# A minibinder for an Erysipelotrichales HTH cro/C1-type protein

The site on this target, an HTH cro/C1-type domain-containing protein from Erysipelotrichales, offered little hydrophobic surface. One tyrosine and a few aliphatic groups lay among lysines, arginines and small polar residues, which are costly to strip of water unless a binder supplies new partners. All structures and binding outcomes described here were computed predictions, not measurements.

Target sequence: MYLQKNFNYLKKKNNLTYRDIRSFLKCGTETINIVSNGDQNNVRIEIVVKLAELLNVSLDELVKIDLENLEKNT

Starting minibinder, 90 residues: GFFERLQAVARSLPSPAEREEGLLFVEAQRPNVARIDEARAARARGEISEAEFREQLERQLRILEGLDVPPEQAPVIEEEMARLRRELAQ

Computed backbone of the complex, before any changes:
């Protein structure tokens, strides 16, 4: 599962700030901790759906595919 | 330590917006700093093996290597990665 890795990769690629993430998700620091480098089993599906929208990827791409690795190999 | 150095950098930034962004980055690190601190204490108490402890260090290194790091925090992050690499090379 690649949620944390893909979050950091896409955040950097899209030049987003943590404030942008917080504003879009309407969340506190704990959700930011979890999505950025926390336990992916503790993230609510609603948050993952919103992240997929913000980062302009499908749920499958965000969670199941190592996007950085895929880009390097294509 | 590492967490306090991150805080110091974020707090020294010139604008309120920059300070807030820096502190959000710092807070994102708190769970992993806590995990590493607990791993060190557990190793000292003999509750985890050397191999289990090294796995925790390797995990922390991979996390830091993958972070989208604010430019002003990069020296603190690079120093910590260098520290972890040296510890793992022992």
């Amino acid at each position: 599962m690649y949620l944390q890795k893909n979050f950091n990769y896409l955040k950097k690629k899209n030049n987003l700030t943590y404030r942008d993430i917080r504003s879009f998700l309407k969340c506190g620091t704990e959700t930011i901790n979890i999505v950025s480098n926390g336990d992916q089993n503790n993230v609510r599906i609603e948050i993952v759906v919103k992240l997929a929208e913000l980062l302009n990827v499908s749920l499958d791409e965000l969670v199941k595919i190592d996007l950085e690795n895929l880009e390097k190999n294509t | 330590g590492f967490f306090e150095r991150l805080q110091a950098v974020a707090r020294s930034l010139p604008s309120p917006a920059e300070r807030e962004e820096g502190l959000l980055f710092v807070e994102a690190q708190r769970p992993n700093v806590a995990r590493i601190d607990e791993a060190r204490a557990a190793r000292a108490r003999g509750e985890i093996s050397e191999a289990e402890f090294r796995e925790q260090l390797e995990r922390q290194l991979r996390i830091l290597e993958g972070l989208d790091v604010p430019p002003e925090q990069a020296p603190v992050i690079e120093e910590e990665m260098a520290r972890l690499r040296r510890e793992l090379a022992q």

The starting design laid its second helix along target Tyr18, Arg19, Arg22, Asn33 and Asn37, while a loop reached target Lys11 and Lys12. Each step mutated the incumbent, the best design up to that point, and was compared with it. Mutated residues always belonged to the binder.

Step 1. D68Y replaced a loop aspartate that formed a salt bridge with target Lys11 and rested against Lys12. The variant was a far poorer predicted binder and was dropped. It could not be placed reliably on the target, plausibly because a bulky, neutral ring could not replace a carboxylate beside two lysines.

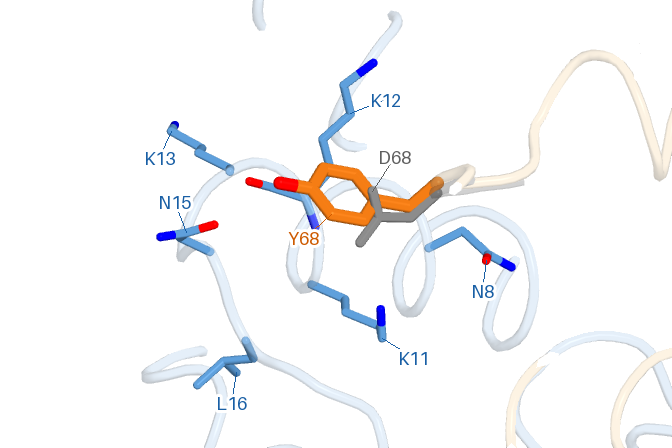
D68Y on the incumbent's pose near target Lys11 and Lys12, with the old side chain in gray, the new one in orange and target residues in blue. Throughout, dashed lines are the polar contacts of just the one model drawn; the discussion ignores those that don't recur across predictions.

Step 2. A28Y enlarged a helix 2 alanine that touched target Tyr18 and hydrogen-bonded through its backbone to Asn33 and Asn37. Predicted binding was about the same, so the incumbent stayed. The new ring lay against target Tyr18, Thr29 and Ile32, and of the two backbone bonds only that to Asn33 remained. There was evidently room here, although the cost of fitting a large ring may have offset the added contact.

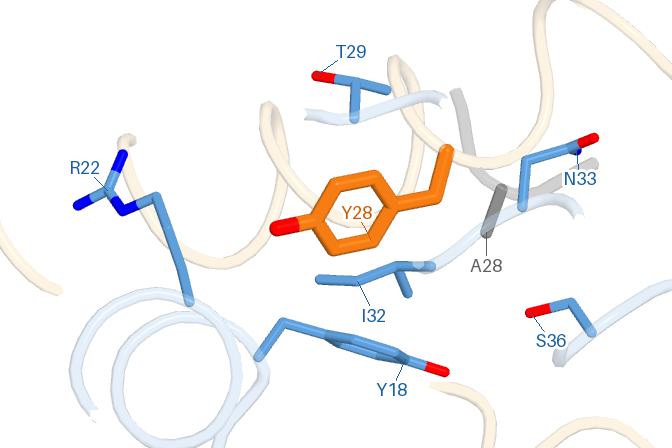
A28Y among target Tyr18, Thr29, Ile32 and Asn33.

Step 3. E27D shortened a helix 2 glutamate that only grazed target Asn33. This gave a far better predicted binder, which became the incumbent. Asp27 sat against target Thr29, and binder Ala28 traded its contact with target Tyr18 for Ile32. Binder Leu24 reached target Arg22 and binder Ile63 reached target Asn37, although Asn37 lost its hydrogen bonds with binder Ala28 and Gln29. Since the charge was unchanged, the shorter side chain probably let the helix settle more favorably.

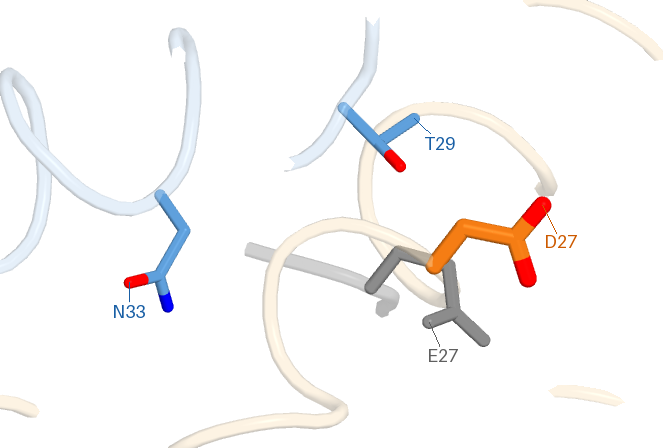
E27D beside target Thr29 and Asn33.

Step 4. E18P altered a helix 2 glutamate that had no lasting contact with the target. The result was a far poorer predicted binder and was discarded. Proline made no lasting contact either, but the interface rearranged, and binder Glu21 no longer packed against target Arg19. Proline lacks the backbone NH used in helical hydrogen bonding, so it may have distorted this part of the helix.

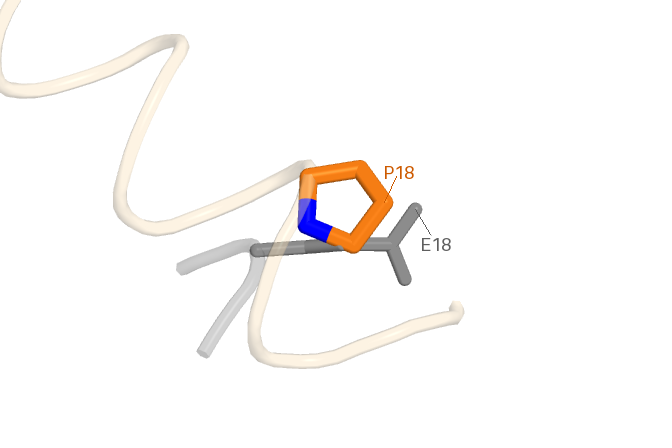
E18P, with no target residue near enough to be drawn.

Step 5. E20A trimmed a helix 2 glutamate that lay against target Arg19 and formed a salt bridge with Arg22. Glu20 was retained, because the alanine variant was a much poorer predicted binder. No dependable pose emerged, suggesting that these arginines needed an acidic partner at this position.

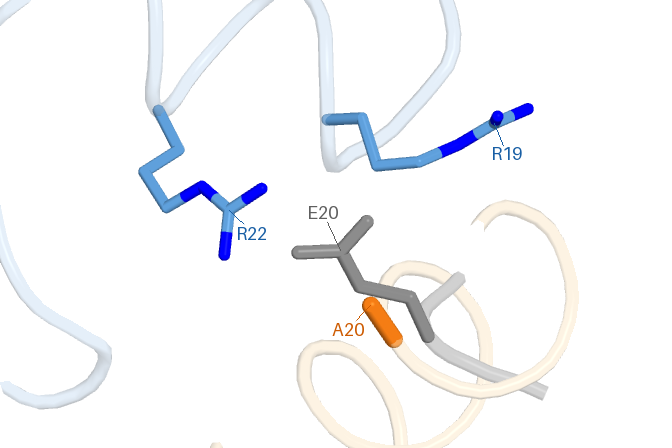
E20A on the incumbent's pose, facing target Arg19 and Arg22.

Step 6. A28I changed the alanine that now touched target Ile32 and made a backbone hydrogen bond to Asn33. The variant was a better predicted binder and took over as incumbent. Ile28 kept that bond and nestled among target Tyr18, Thr29, Ile32 and Asn33, while binder Pro70 lost contact with Tyr18. A compact, branched hydrocarbon apparently filled this small nonpolar patch better than alanine, without the bulk of tyrosine.

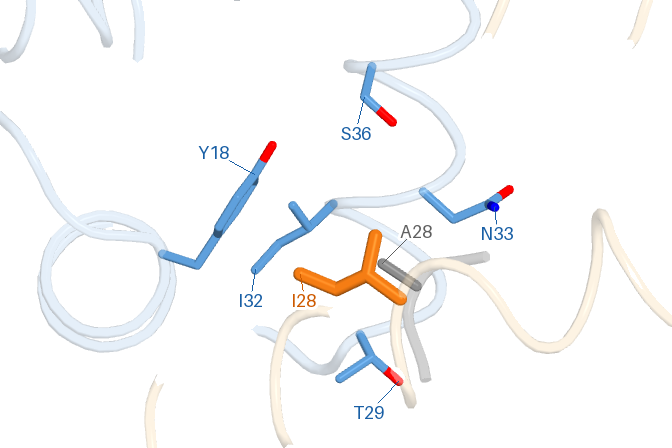
A28I surrounded by target Tyr18, Thr29, Ile32 and Asn33.

Step 7. D68M exchanged the loop aspartate, which still engaged target Lys11 and Lys12 and now also made backbone hydrogen bonds to Asn8 and Tyr18. It produced a far poorer predicted binder and was rejected. Methionine touched both lysines and kept the bond to Tyr18, but lost the Lys11 salt bridge and the Asn8 bond. A new salt bridge from binder Arg59 to target Asp39 did not compensate. Together with D68Y, this pointed to a need for negative charge here.

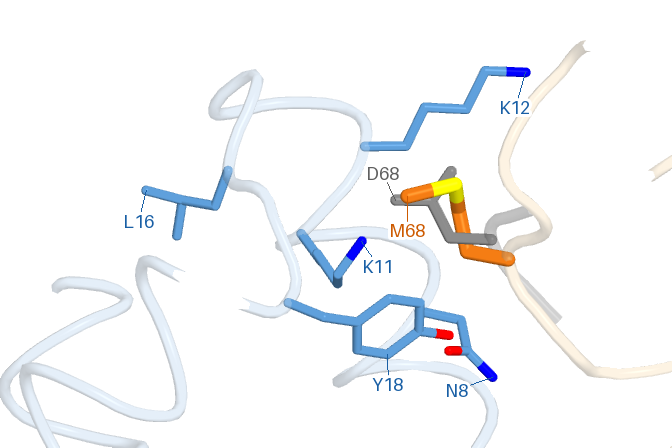
D68M near target Asn8, Lys11, Lys12 and Tyr18.

Step 8. L24K put lysine in place of a helix 2 leucine that rested on target Tyr18, Arg19 and Arg22. The incumbent held, as this was a far poorer predicted binder. Lys24 found no stable partner and the pose shifted, with new contacts at target Asn37 and loss of the salt bridge between binder Glu20 and target Arg22. Repulsion from the arginines and lost hydrophobic packing were the likely causes.

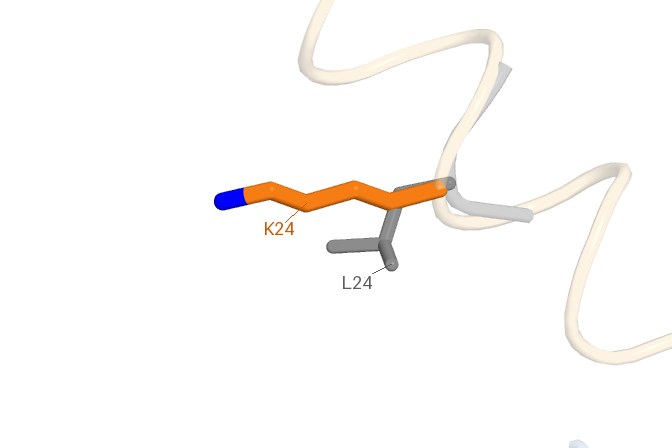
L24K, with the earlier binder laid onto the variant's pose and no target residue close enough to be drawn.

Step 9. R35G removed a helix 2 side chain that made no persistent target contact. A much poorer predicted binder resulted, and the mutation was dropped. The variant had no reliable pose, which the arginine's contacts did not explain. Glycine's flexibility may have destabilized the helix.

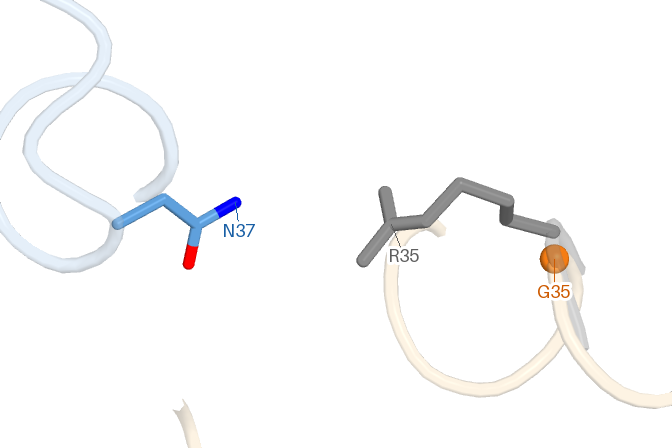
R35G on the incumbent's pose, near target Asn37.

Step 10. F25H swapped the helix 2 phenylalanine that leaned on target Tyr18 for a smaller, more polar ring. This variant was a far poorer predicted binder, so Phe25 stayed. Its placement on the target was uncertain; histidine presumably made a less suitable cover for the tyrosine and cost more to desolvate.

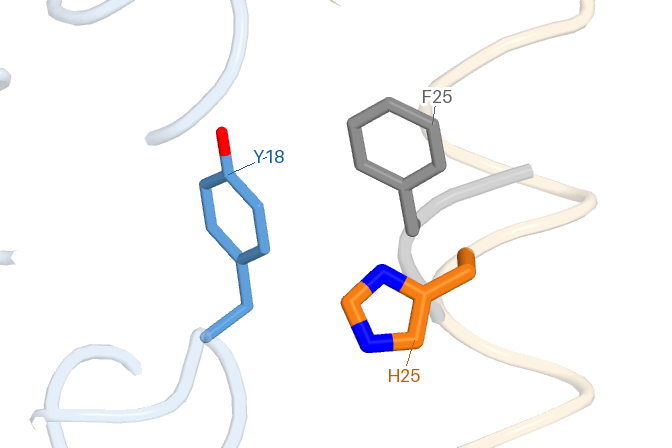
F25H next to target Tyr18.

Step 11. R35Q placed glutamine at position 35, where arginine still had no regular target partner. The variant was an essentially equivalent predicted binder and was not adopted. Gln35 also stayed free of the target, while target Asn37 gained a hydrogen bond with binder Gln29 and lost one with Asn32. Tolerance of a neutral, helix-compatible residue suggested that the trouble with glycine lay in the backbone rather than in lost charge.

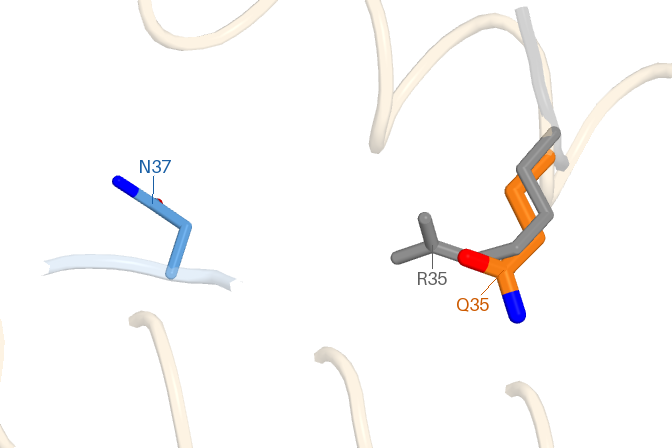
R35Q near target Asn37.

Step 12. E21V replaced a helix 2 glutamate that contacted target Thr17, Tyr18 and Arg19, hydrogen-bonded to the backbone of the latter two, and formed a salt bridge with Arg19. Valine made a far poorer predicted binder and was discarded. No trustworthy pose was found, consistent with a side chain that could supply neither the hydrogen bonds nor the charge.

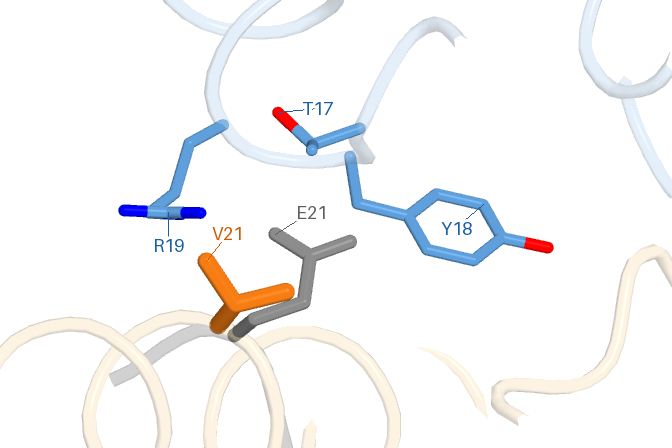
E21V on the incumbent's pose, beside target Thr17, Tyr18 and Arg19.

Step 13. I28Q introduced an amide where isoleucine sat among target Tyr18, Thr29, Ile32 and Asn33. Predicted binding was far poorer, and Ile28 remained. The variant lacked a well-defined pose, probably because a polar group was costly to bury against the tyrosine and isoleucine of the target.

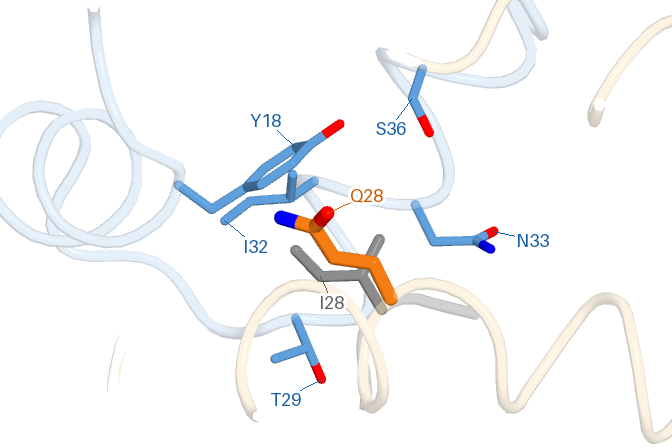
I28Q on the incumbent's pose, among target Tyr18, Thr29, Ile32 and Asn33.

Step 14. R59A cut back a helix 3 arginine that just brushed target Asn37. The variant was neither a clearly better nor a clearly poorer predicted binder, leaving the incumbent in place. Alanine made no lasting contact, and the arginine seemed to have contributed little in this design.

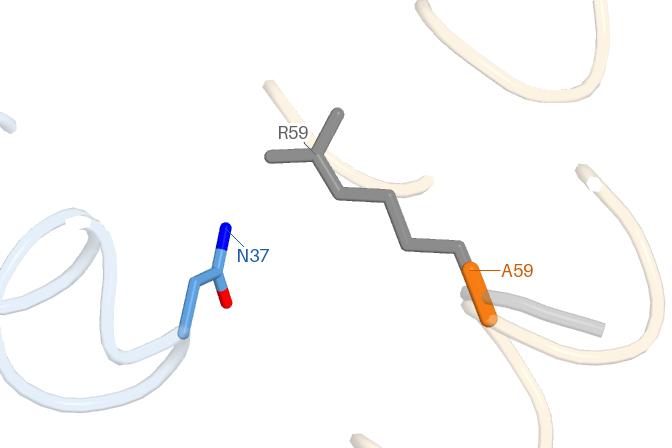
R59A near target Asn37.

Step 15. E21T substituted threonine for the glutamate that bonded to the backbone of target Tyr18 and Arg19 and paired with the Arg19 side chain. It yielded a much poorer predicted binder and was set aside. The complex could not be modelled with confidence. Threonine can form hydrogen bonds, but it lacked the charge and probably the reach required.

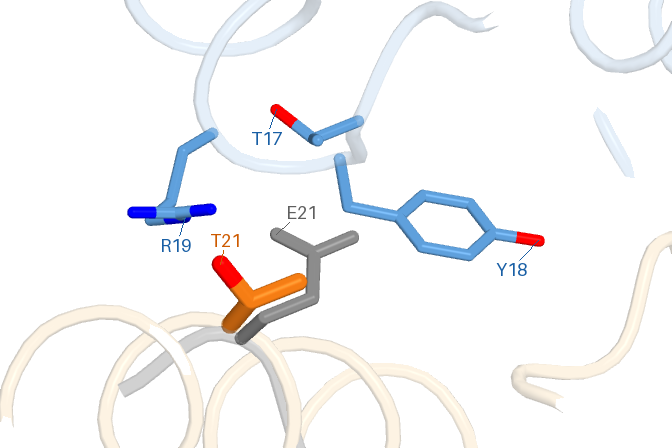
E21T on the incumbent's pose, facing target Thr17, Tyr18 and Arg19.

Step 16. D27Y put an aromatic ring in place of the aspartate resting on target Thr29. The variant was a poorer predicted binder, and Asp27 was kept. Tyr27 still touched Thr29, so contacts alone did not explain the difference. With glutamate also less favorable than aspartate, the position appeared to suit a short side chain.

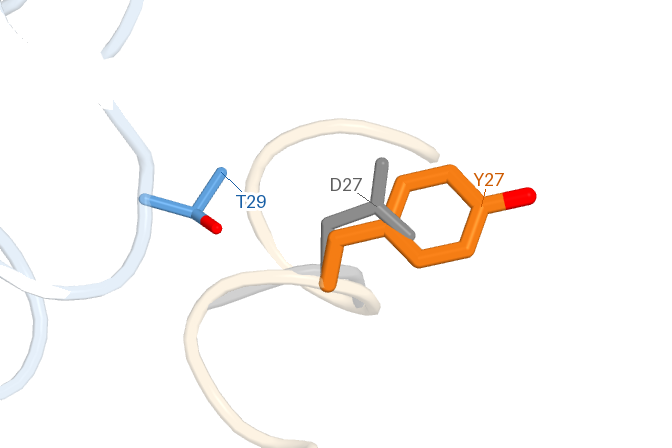
D27Y beside target Thr29.

Step 17. I63G removed a helix 3 side chain that pressed against target Asn37. This was a better predicted binder and became the incumbent. Gly63 hardly reached Asn37, but that target residue gained a hydrogen bond with binder Gln29 and another, through its backbone, with binder Asn32. Binder Arg35 also came against target Asp39. Removing bulk may have let helix 2 approach this polar loop, outweighing the usual cost of glycine in a helix.

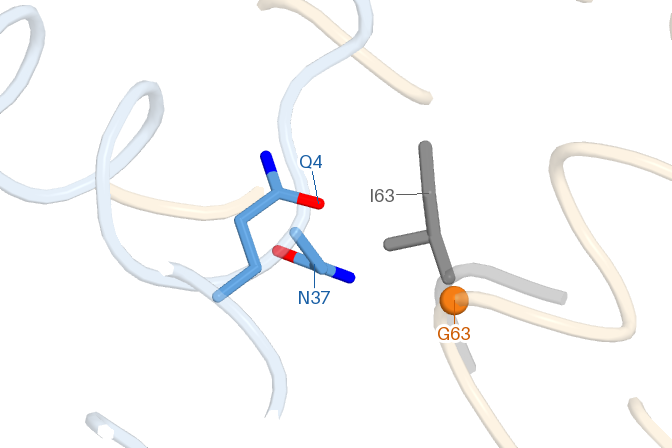
I63G near target Gln4 and Asn37.

Step 18. E21M set a neutral side chain of similar length in place of the glutamate bound to the target's Thr17 to Arg19 segment. The outcome was a far poorer predicted binder, and the incumbent stood. No reliable pose was obtained. Alongside valine and threonine, methionine indicated that the carboxylate mattered and that length alone was insufficient.

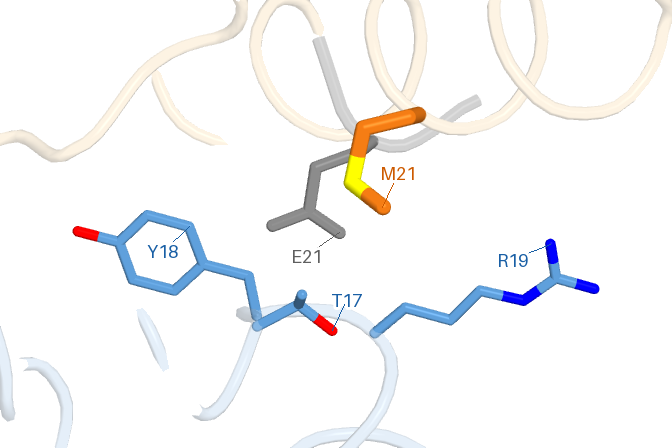
E21M beside target Thr17, Tyr18 and Arg19.

The best design overall was E27D+A28I+I63G, a far better predicted binder than the start, with a confidently modelled interface.

Final sequence: GFFERLQAVARSLPSPAEREEGLLFVDIQRPNVARIDEARAARARGEISEAEFREQLERQLRGLEGLDVPPEQAPVIEEEMARLRRELAQ

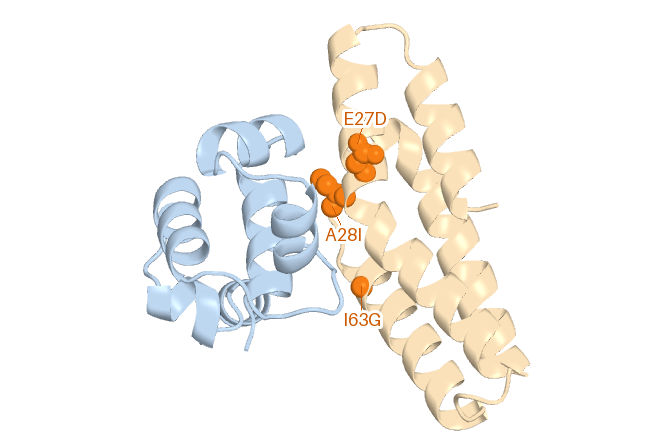
The final complex, with the target in pale blue, the binder in pale orange and the side chains changed from the start as orange spheres.

The predictions favored a binder with acidic groups facing the target's basic residues and a compact hydrophobic cluster around target Tyr18. Binder Glu20 paired with target Arg22, binder Glu21 with target Arg19 and the adjacent backbone, and binder Asp68 with target Lys11. Binder Leu24, Phe25 and Ile28 formed the cluster, with a medium-sized aliphatic side chain faring best at position 28. Smaller residues were preferred at two flanking positions: aspartate at 27, against target Thr29, and glycine at 63, which appeared to leave room for hydrogen bonds to target Asn37. Binder positions 35 and 59 tolerated loss of charge, though both were tested before I63G, and both contacted target Asp39 in the final model. The predictions argued against neutralizing any of the three salt-bridging acids, putting polar or positive groups into the hydrophobic cluster, and placing proline at position 18 or glycine at position 35 of the main binding helix.